Design review of a helical minibinder for a STAS/SEC14 domain protein

The target is a STAS/SEC14 domain-containing protein from a Flavobacteriia bacterium. Its site is a largely hydrophobic surface of helices and adjoining loops, edged with charged residues.

Target sequence: MIKEVKSLHTNTLVYELEEFISQYELDIIDKGIETVLKDFDTVNLMLYINVEGENLASFIKAFQLGIKYWDKINKIAYIGDKKKWKTLIAIDNIFTKFKEKYFDIDEIAKAWDWINN

Starting binder, a 64-residue design that presents two helices to the site: SEEIEMLELIIESFGGMIIVVQDAIAEKEASPENHSRAIREFKRLARRLQRARAETVRELRALQ

Backbone model:
């Protein structure tokens, strides 16, 4: 399930993802990105992740979306329980130096600081 | 074991990511527009993913 959350900045999309991430949720994010890109050259994403365990298929689909918008996504902040995602965080270390960073639930202020710098 | 299962998941993940990047390269190479910068970045990313996958395969073999 996906819910859009009020953002502090018009070029930054904030979504809450719960239970499961499927192509449906990713299509909503895709459409949101296109909407922001009508008015801005790039978009930031802040994603609150509250799904059960690690989901490789959803990770690969999200990676594909990132590749689609490679030159259009500036930064992605993931906010959630990092202990649940040790495997996916390890995989993403190759990728985080480019556009992505993981934050724990109590690090939201750091996430906004990173997004805006 | 849990370690073996985790390494297998990582290897499968890198495999899927490599396919996504290779498909993106092919699409941009087929385009009439000039995408040379993106193609270079994606080729570098694909090489990094392939190296990481190979290292993970080596680690898995050491446990078996």
């Amino acid at each position: 399930m996906i819910k859009e959350v009020k953002s502090l900045h018009t070029n930054t999309l904030v979504y809450e993802l719960e239970e499961f991430i499927s192509q449906y949720e990713l299509d909503i994010i895709d459409k949101g990105i296109e909407t922001v890109l009508k008015d801005f050259d790039t978009v930031n994403l802040m994603l609150y992740i509250n799904v059960e365990g690690e989901n490789l298929a959803s990770f690969i689909k999200a990676f594909q979306l990132g590749i689609k918008y490679w030159d259009k996504i500036n930064k992605i902040a993931y906010i959630g329980d990092k202990k649940k995602w040790k495997t996916l965080i390890a995989i993403d270390n190759i990728f985080t130096k480019f556009k992505e960073k993981y934050f724990d639930i109590d690090e939201i202020a750091k996430a906004w600081d990173w997004i805006n710098n | 074991s849990e370690e073996i299962e985790m390494l297998e998941l990582i290897i499968e993940s890198f495999g899927g990511m490599i396919i996504v990047v290779q498909d993106a390269i092919a699409e941009k190479e087929a385009s009439p527009e000039n995408h040379s910068r993106a193609i270079r970045e994606f080729k570098r990313l694909a090489r990094r993913l392939q190296r990481a996958r190979a290292e993970t395969v080596r680690e898995l073999r050491a446990l078996q």

All structures and outcomes here come from computation, and none has been measured at the bench. Each trial mutates the best binder so far, called the parent, and is compared with it.

1. The first trial puts leucine in place of Phe42, which lies on the binder's second helix against target Ile67 and Trp70. The mutation is predicted to diminish binding. Leucine keeps both partners, so the contacts do not explain the loss, and Phe42 stays.

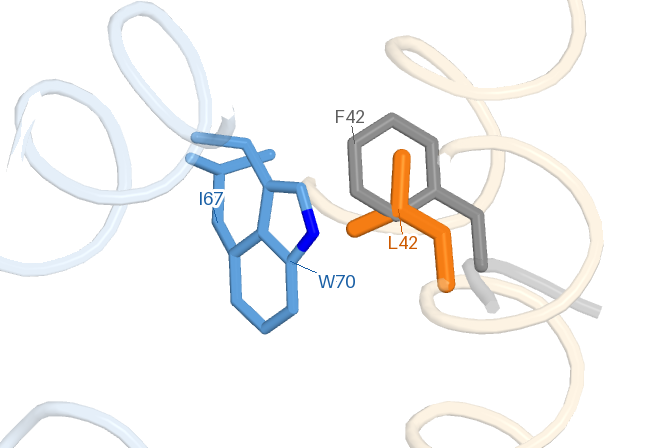
Leucine in place of Phe42 beside target Ile67 and Trp70, with the old side chain gray, the new one orange and target residues blue. Throughout, dashed lines are the polar contacts of just the one model drawn; the discussion ignores those that don't recur across predictions.

2. Aspartate goes in place of Leu9, a first-helix residue resting on target Leu56 and Thr87. This is predicted to boost binding and becomes the parent. Aspartate retains only Leu56, while binder Phe14 and Val21 gain target Phe95 and Ile67. The benefit may come from these adjustments along the helix.

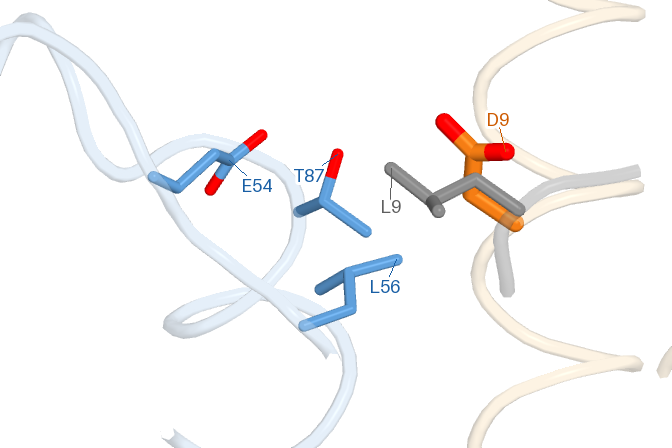
Aspartate in place of Leu9, with target Glu54, Leu56 and Thr87.

3. Tyrosine is tried in place of Val20, where the first helix meets target Phe63, Gln64 and Ile67. It is predicted to diminish binding sharply and is dropped. Tyrosine loses Phe63, and contacts rearrange as far away as binder Met6, suggesting that the ring is too bulky here.

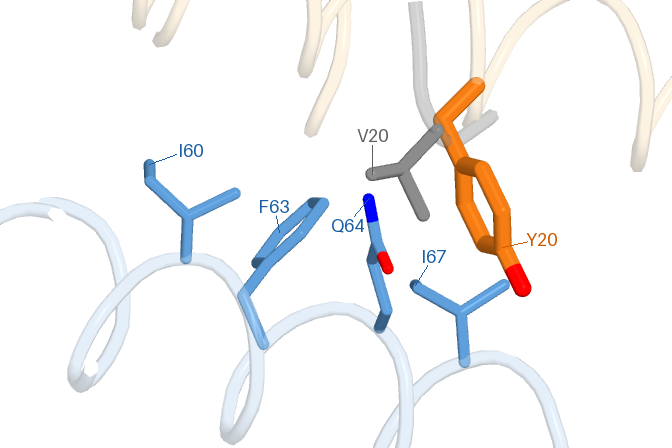
Tyrosine in place of Val20, with target Phe63, Gln64 and Ile67.

4. Next comes leucine in place of Ile10, which touches target Ile91 and Ile94 from the first helix. The swap is predicted to diminish binding, so isoleucine remains. Leucine trades Ile94 for Thr87, and binder Phe14 and Val21 lose their recent gains, perhaps because the different branching reseats the helix.

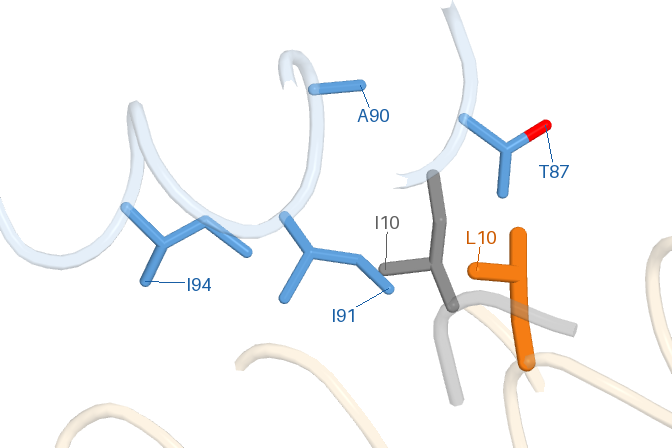
Leucine in place of Ile10, with target Thr87, Ile91 and Ile94.

5. Lysine stands in place of Glu41, a second-helix residue that hydrogen-bonds to target Trp70 but sits near the like-charged Asp71. The reversal is predicted to diminish binding and is discarded. Lysine only grazes Trp70 and forms no salt bridge, so the lost hydrogen bond probably outweighs any relief of repulsion.

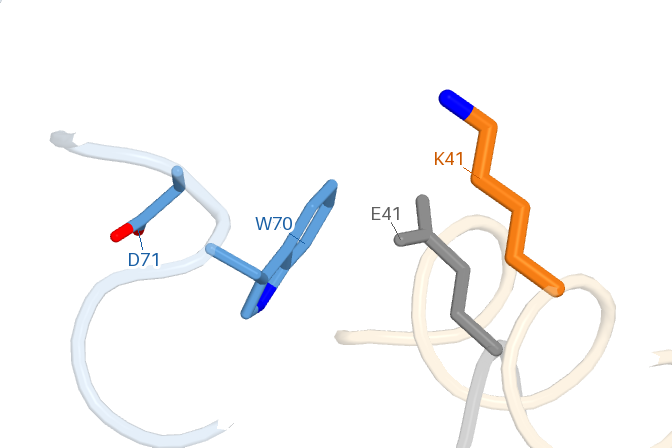
Lysine in place of Glu41, with target Trp70 and Asp71.

6. This trial combines leucine in place of Phe14, lysine in place of Met17 and arginine in place of Ala38. On the first helix, Phe14 touches target Ile91, Ile94 and Phe95, and Met17 touches Phe59, Phe63 and Phe95. Ala38, on the second, has no steady partner. Together the mutations are predicted to boost binding, and all pass into the new parent. Leu14 merely brushes Phe95. Lys17 lies along Phe59 and Phe63 and forms a salt bridge with target Asp92, while Arg38 pairs with target Asp71 despite the nearby Lys97. Binder Asp9 also pairs with target Lys84. Charge pairing plausibly helps, but this trial cannot apportion the credit.

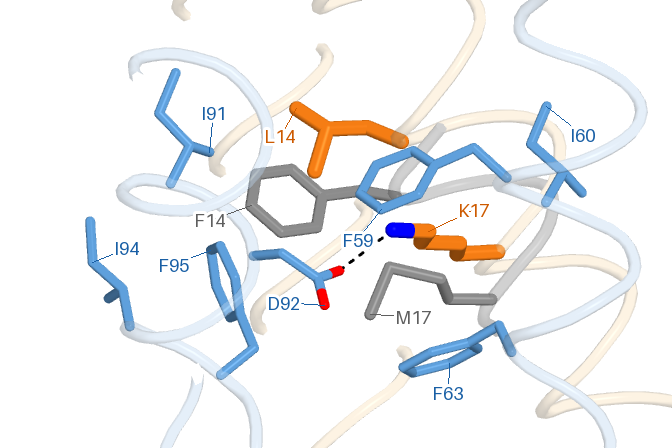
Lysine in place of Met17 and leucine in place of Phe14, with target Phe59, Phe63, Asp92 and Phe95.

7. Phenylalanine goes in place of Leu45, which sits on the second helix against target Trp70 and Phe95. The larger residue is predicted to diminish binding and is not kept. It holds both partners and adds Phe63, so the contacts offer no explanation, though crowding is possible.

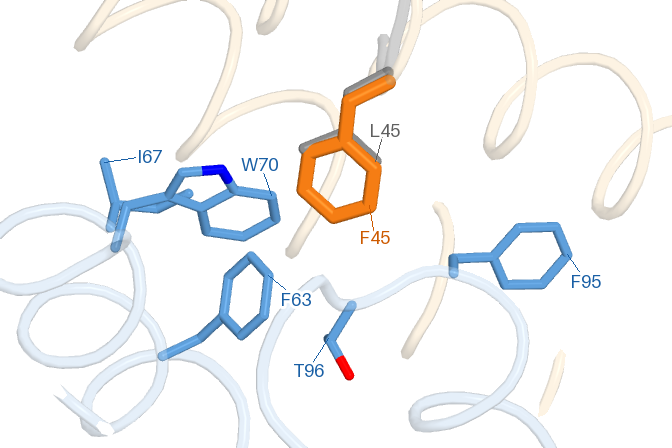
Phenylalanine in place of Leu45, with target Phe63, Trp70 and Phe95.

8. Asparagine is tested in place of Lys17, the partner of target Phe59, Phe63 and Asp92. It is predicted to diminish binding greatly, and lysine stays. Asparagine keeps Phe63 and hydrogen-bonds to the backbone of target Ile60, but the salt bridge disappears and the binder shifts. A short, neutral side chain apparently cannot do lysine's job.

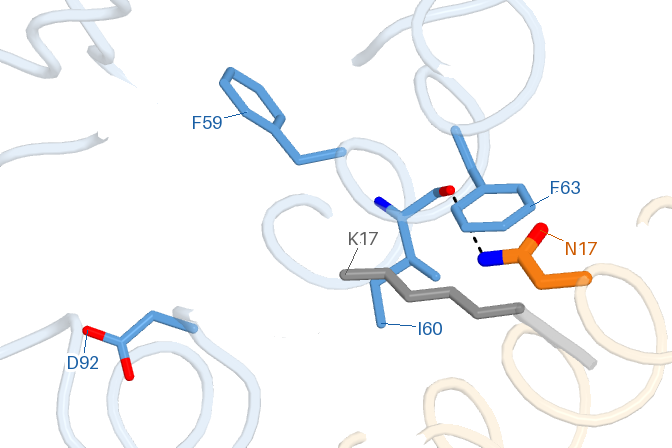
Asparagine in place of Lys17, with target Ile60, Phe63 and Asp92.

9. Leucine in place of Phe42 is tried on the current parent, where the ring still touches target Ile67 and Trp70. Predicted binding is about unchanged, and the parent stands. Leucine keeps only Ile67. Binder Glu41 loses its hydrogen bond, while Arg38 leaves Asp71 for Trp70 and the Ile67 backbone. That move may compensate in a way that was unavailable to Ala38 in trial 1.

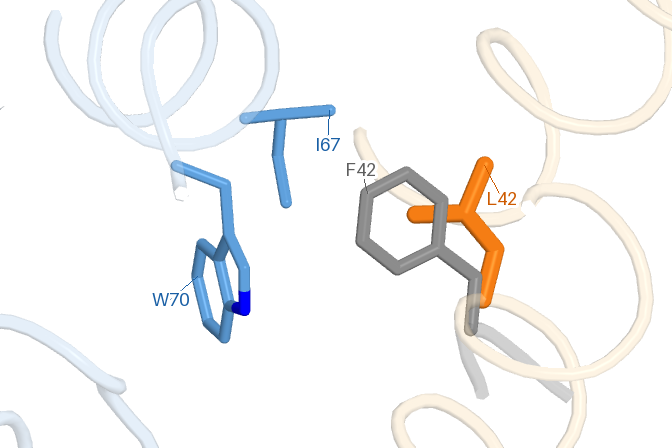
Leucine in place of Phe42, with target Ile67 and Trp70.

10. Phenylalanine in place of Lys17 changes the residue spanning target Phe59, Phe63 and Asp92. It is predicted to diminish binding and is set aside. The ring nestles against Phe59, Ile60 and Phe63, but the Asp92 salt bridge is lost, as is the one from binder Asp9 to target Lys84. Hydrophobic contact seems an inadequate substitute.

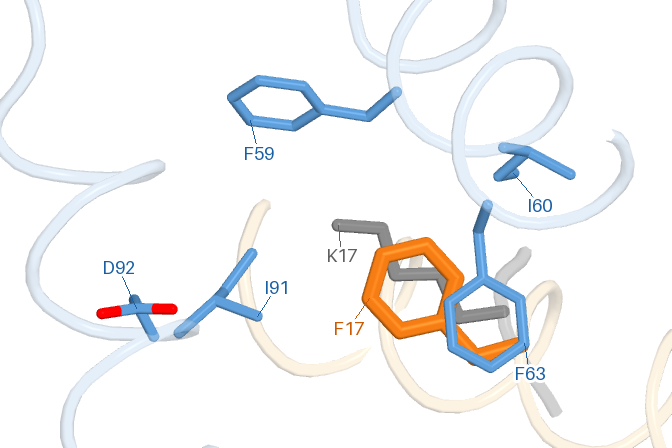
Phenylalanine in place of Lys17, with target Phe59, Phe63 and Asp92.

11. Glutamate goes in place of Arg38, which pairs with target Asp71 and lies near Lys97. The mutation is predicted to leave binding much the same and is not adopted. Glutamate faces Asp71 with a like charge, so the arginine's salt bridge probably contributes little overall.

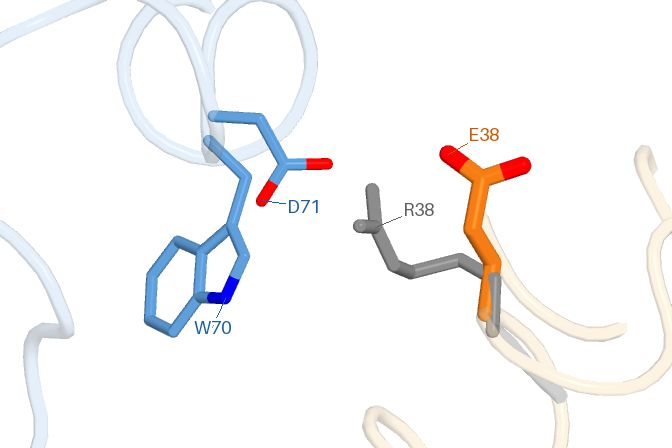
Glutamate in place of Arg38, with target Trp70 and Asp71.

12. Valine in place of Ile10, tyrosine in place of Lys17 and glycine in place of Arg38 come together. The old residues contact target Ile91, the Phe59/Phe63/Asp92 cluster and Asp71, respectively. The set is predicted to diminish binding severely and is dropped. The binder shifts, with valine on Thr87, tyrosine on Phe59, Ile60, Phe63 and Ile91, and glycine making no stable contact. Losing Asp92 is a likely factor, although no mutation is isolated.

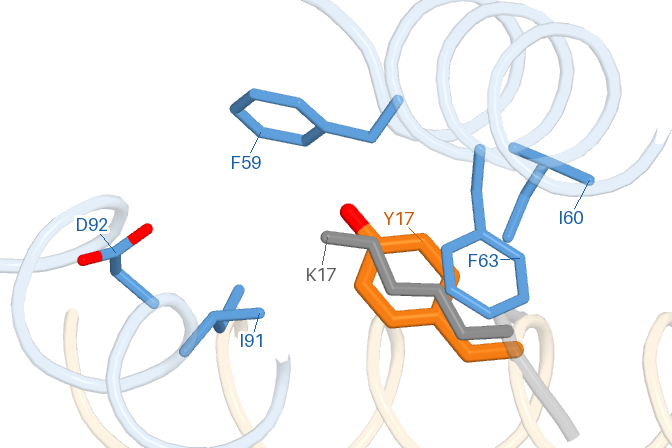
Tyrosine in place of Lys17, with target Phe59, Phe63, Ile91 and Asp92.

13. This trial has glutamine in place of Gly16, threonine in place of Val20 and alanine in place of Leu45. Gly16 skims target Ile60, Val20 touches Phe63 and Gln64, and Leu45 touches Trp70 and Phe95. Predicted binding hardly moves, so the parent is retained. Glutamine settles on Ile60 and threonine adds Ile67, while alanine scarcely reaches Phe95. Gains and losses may cancel.

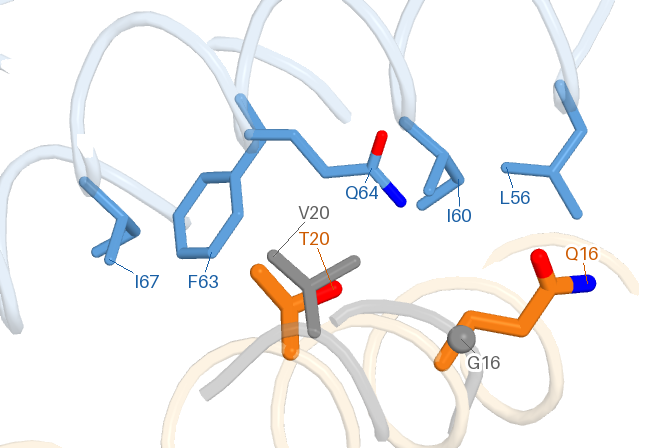
Threonine in place of Val20 and glutamine in place of Gly16, with target Ile60, Phe63, Gln64 and Ile67.

14. Leucine is tried in place of Lys17, again at the contact with target Phe59, Phe63 and Asp92. It is predicted to diminish binding steeply and is discarded. Leucine touches Phe59, Ile60, Phe63 and Phe95 but cannot pair with Asp92, which points once more to the value of a positive charge.

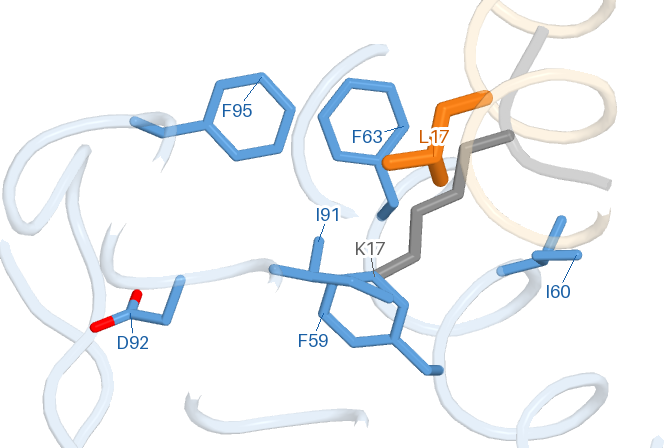
Leucine in place of Lys17, with target Phe59, Phe63, Asp92 and Phe95.

15. Glutamine in place of Met6 accompanies isoleucine in place of Arg38 and asparagine in place of Leu45. First-helix Met6 rests on target Lys84, Thr87 and Leu88, Arg38 pairs with Asp71, and Leu45 touches Trp70 and Phe95. The combination is predicted to diminish binding, and none of it is kept. Isoleucine meets Trp70, while glutamine and asparagine hydrogen-bond to Thr87 and the Phe95 backbone, respectively. These bonds may not repay the lost hydrophobic packing, but the individual effects are unknown.

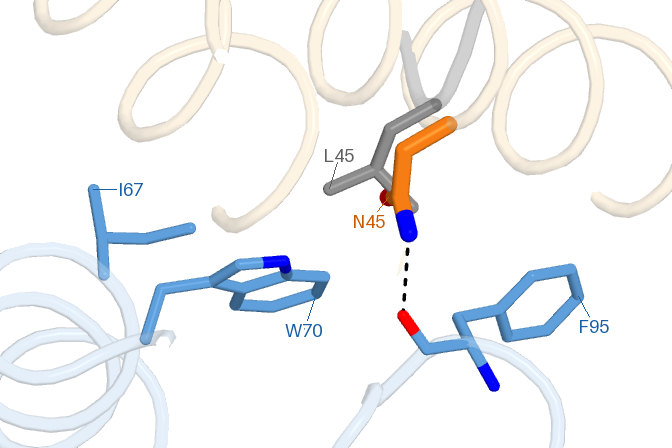
Asparagine in place of Leu45, with target Trp70 and Phe95.

16. Tryptophan goes in place of Ile10, which in this parent touches only target Ile91. It is predicted to boost binding and is carried forward. The indole spans Thr87, Leu88 and Ile91, taking over the first two from binder Met6, while binder Ser13 gains Leu88. The broad ring probably covers this patch better than the smaller side chains do.

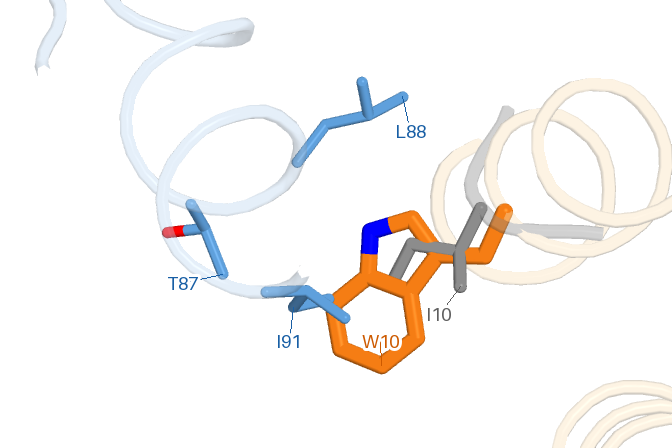
Tryptophan in place of Ile10, with target Thr87, Leu88 and Ile91.

The best design overall comes from trial 16 and carries the mutations Asp9, Trp10, Leu14, Lys17 and Arg38. It is predicted to bind far better than the starting design, and its interface is modelled with confidence.

Final sequence: SEEIEMLEDWIESLGGKIIVVQDAIAEKEASPENHSRRIREFKRLARRLQRARAETVRELRALQ

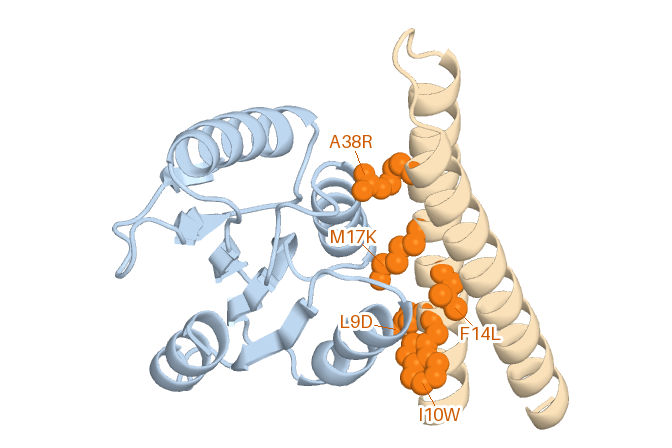
The final complex, with the target pale blue, the binder pale orange and side chains that differ from the start as orange spheres.

The predictions favor a hydrophobic interface with a well-placed positive charge. On the binder's first helix, that means lysine at 17, lying along target Phe63 and pairing with Asp92, together with tryptophan at 10 over Thr87, Leu88 and Ile91, and a compact residue at 20 against Phe63, Gln64 and Ile67. Aspartate is preferred to leucine at 9, although it is not among the final design's main contacts.

On the second helix, the models favor keeping Glu41 for its hydrogen bond to target Trp70, Phe42 against Ile67 and Trp70, and Leu45 against Trp70 and Phe95. Binder Arg48, Leu49 and Ala52 complete the cover of Phe95, and position 38 tolerates either charge. The predictions argue against giving up the lysine at 17, against leucine at 10 or lysine at 41, and against aromatic bulk at 20 or 45.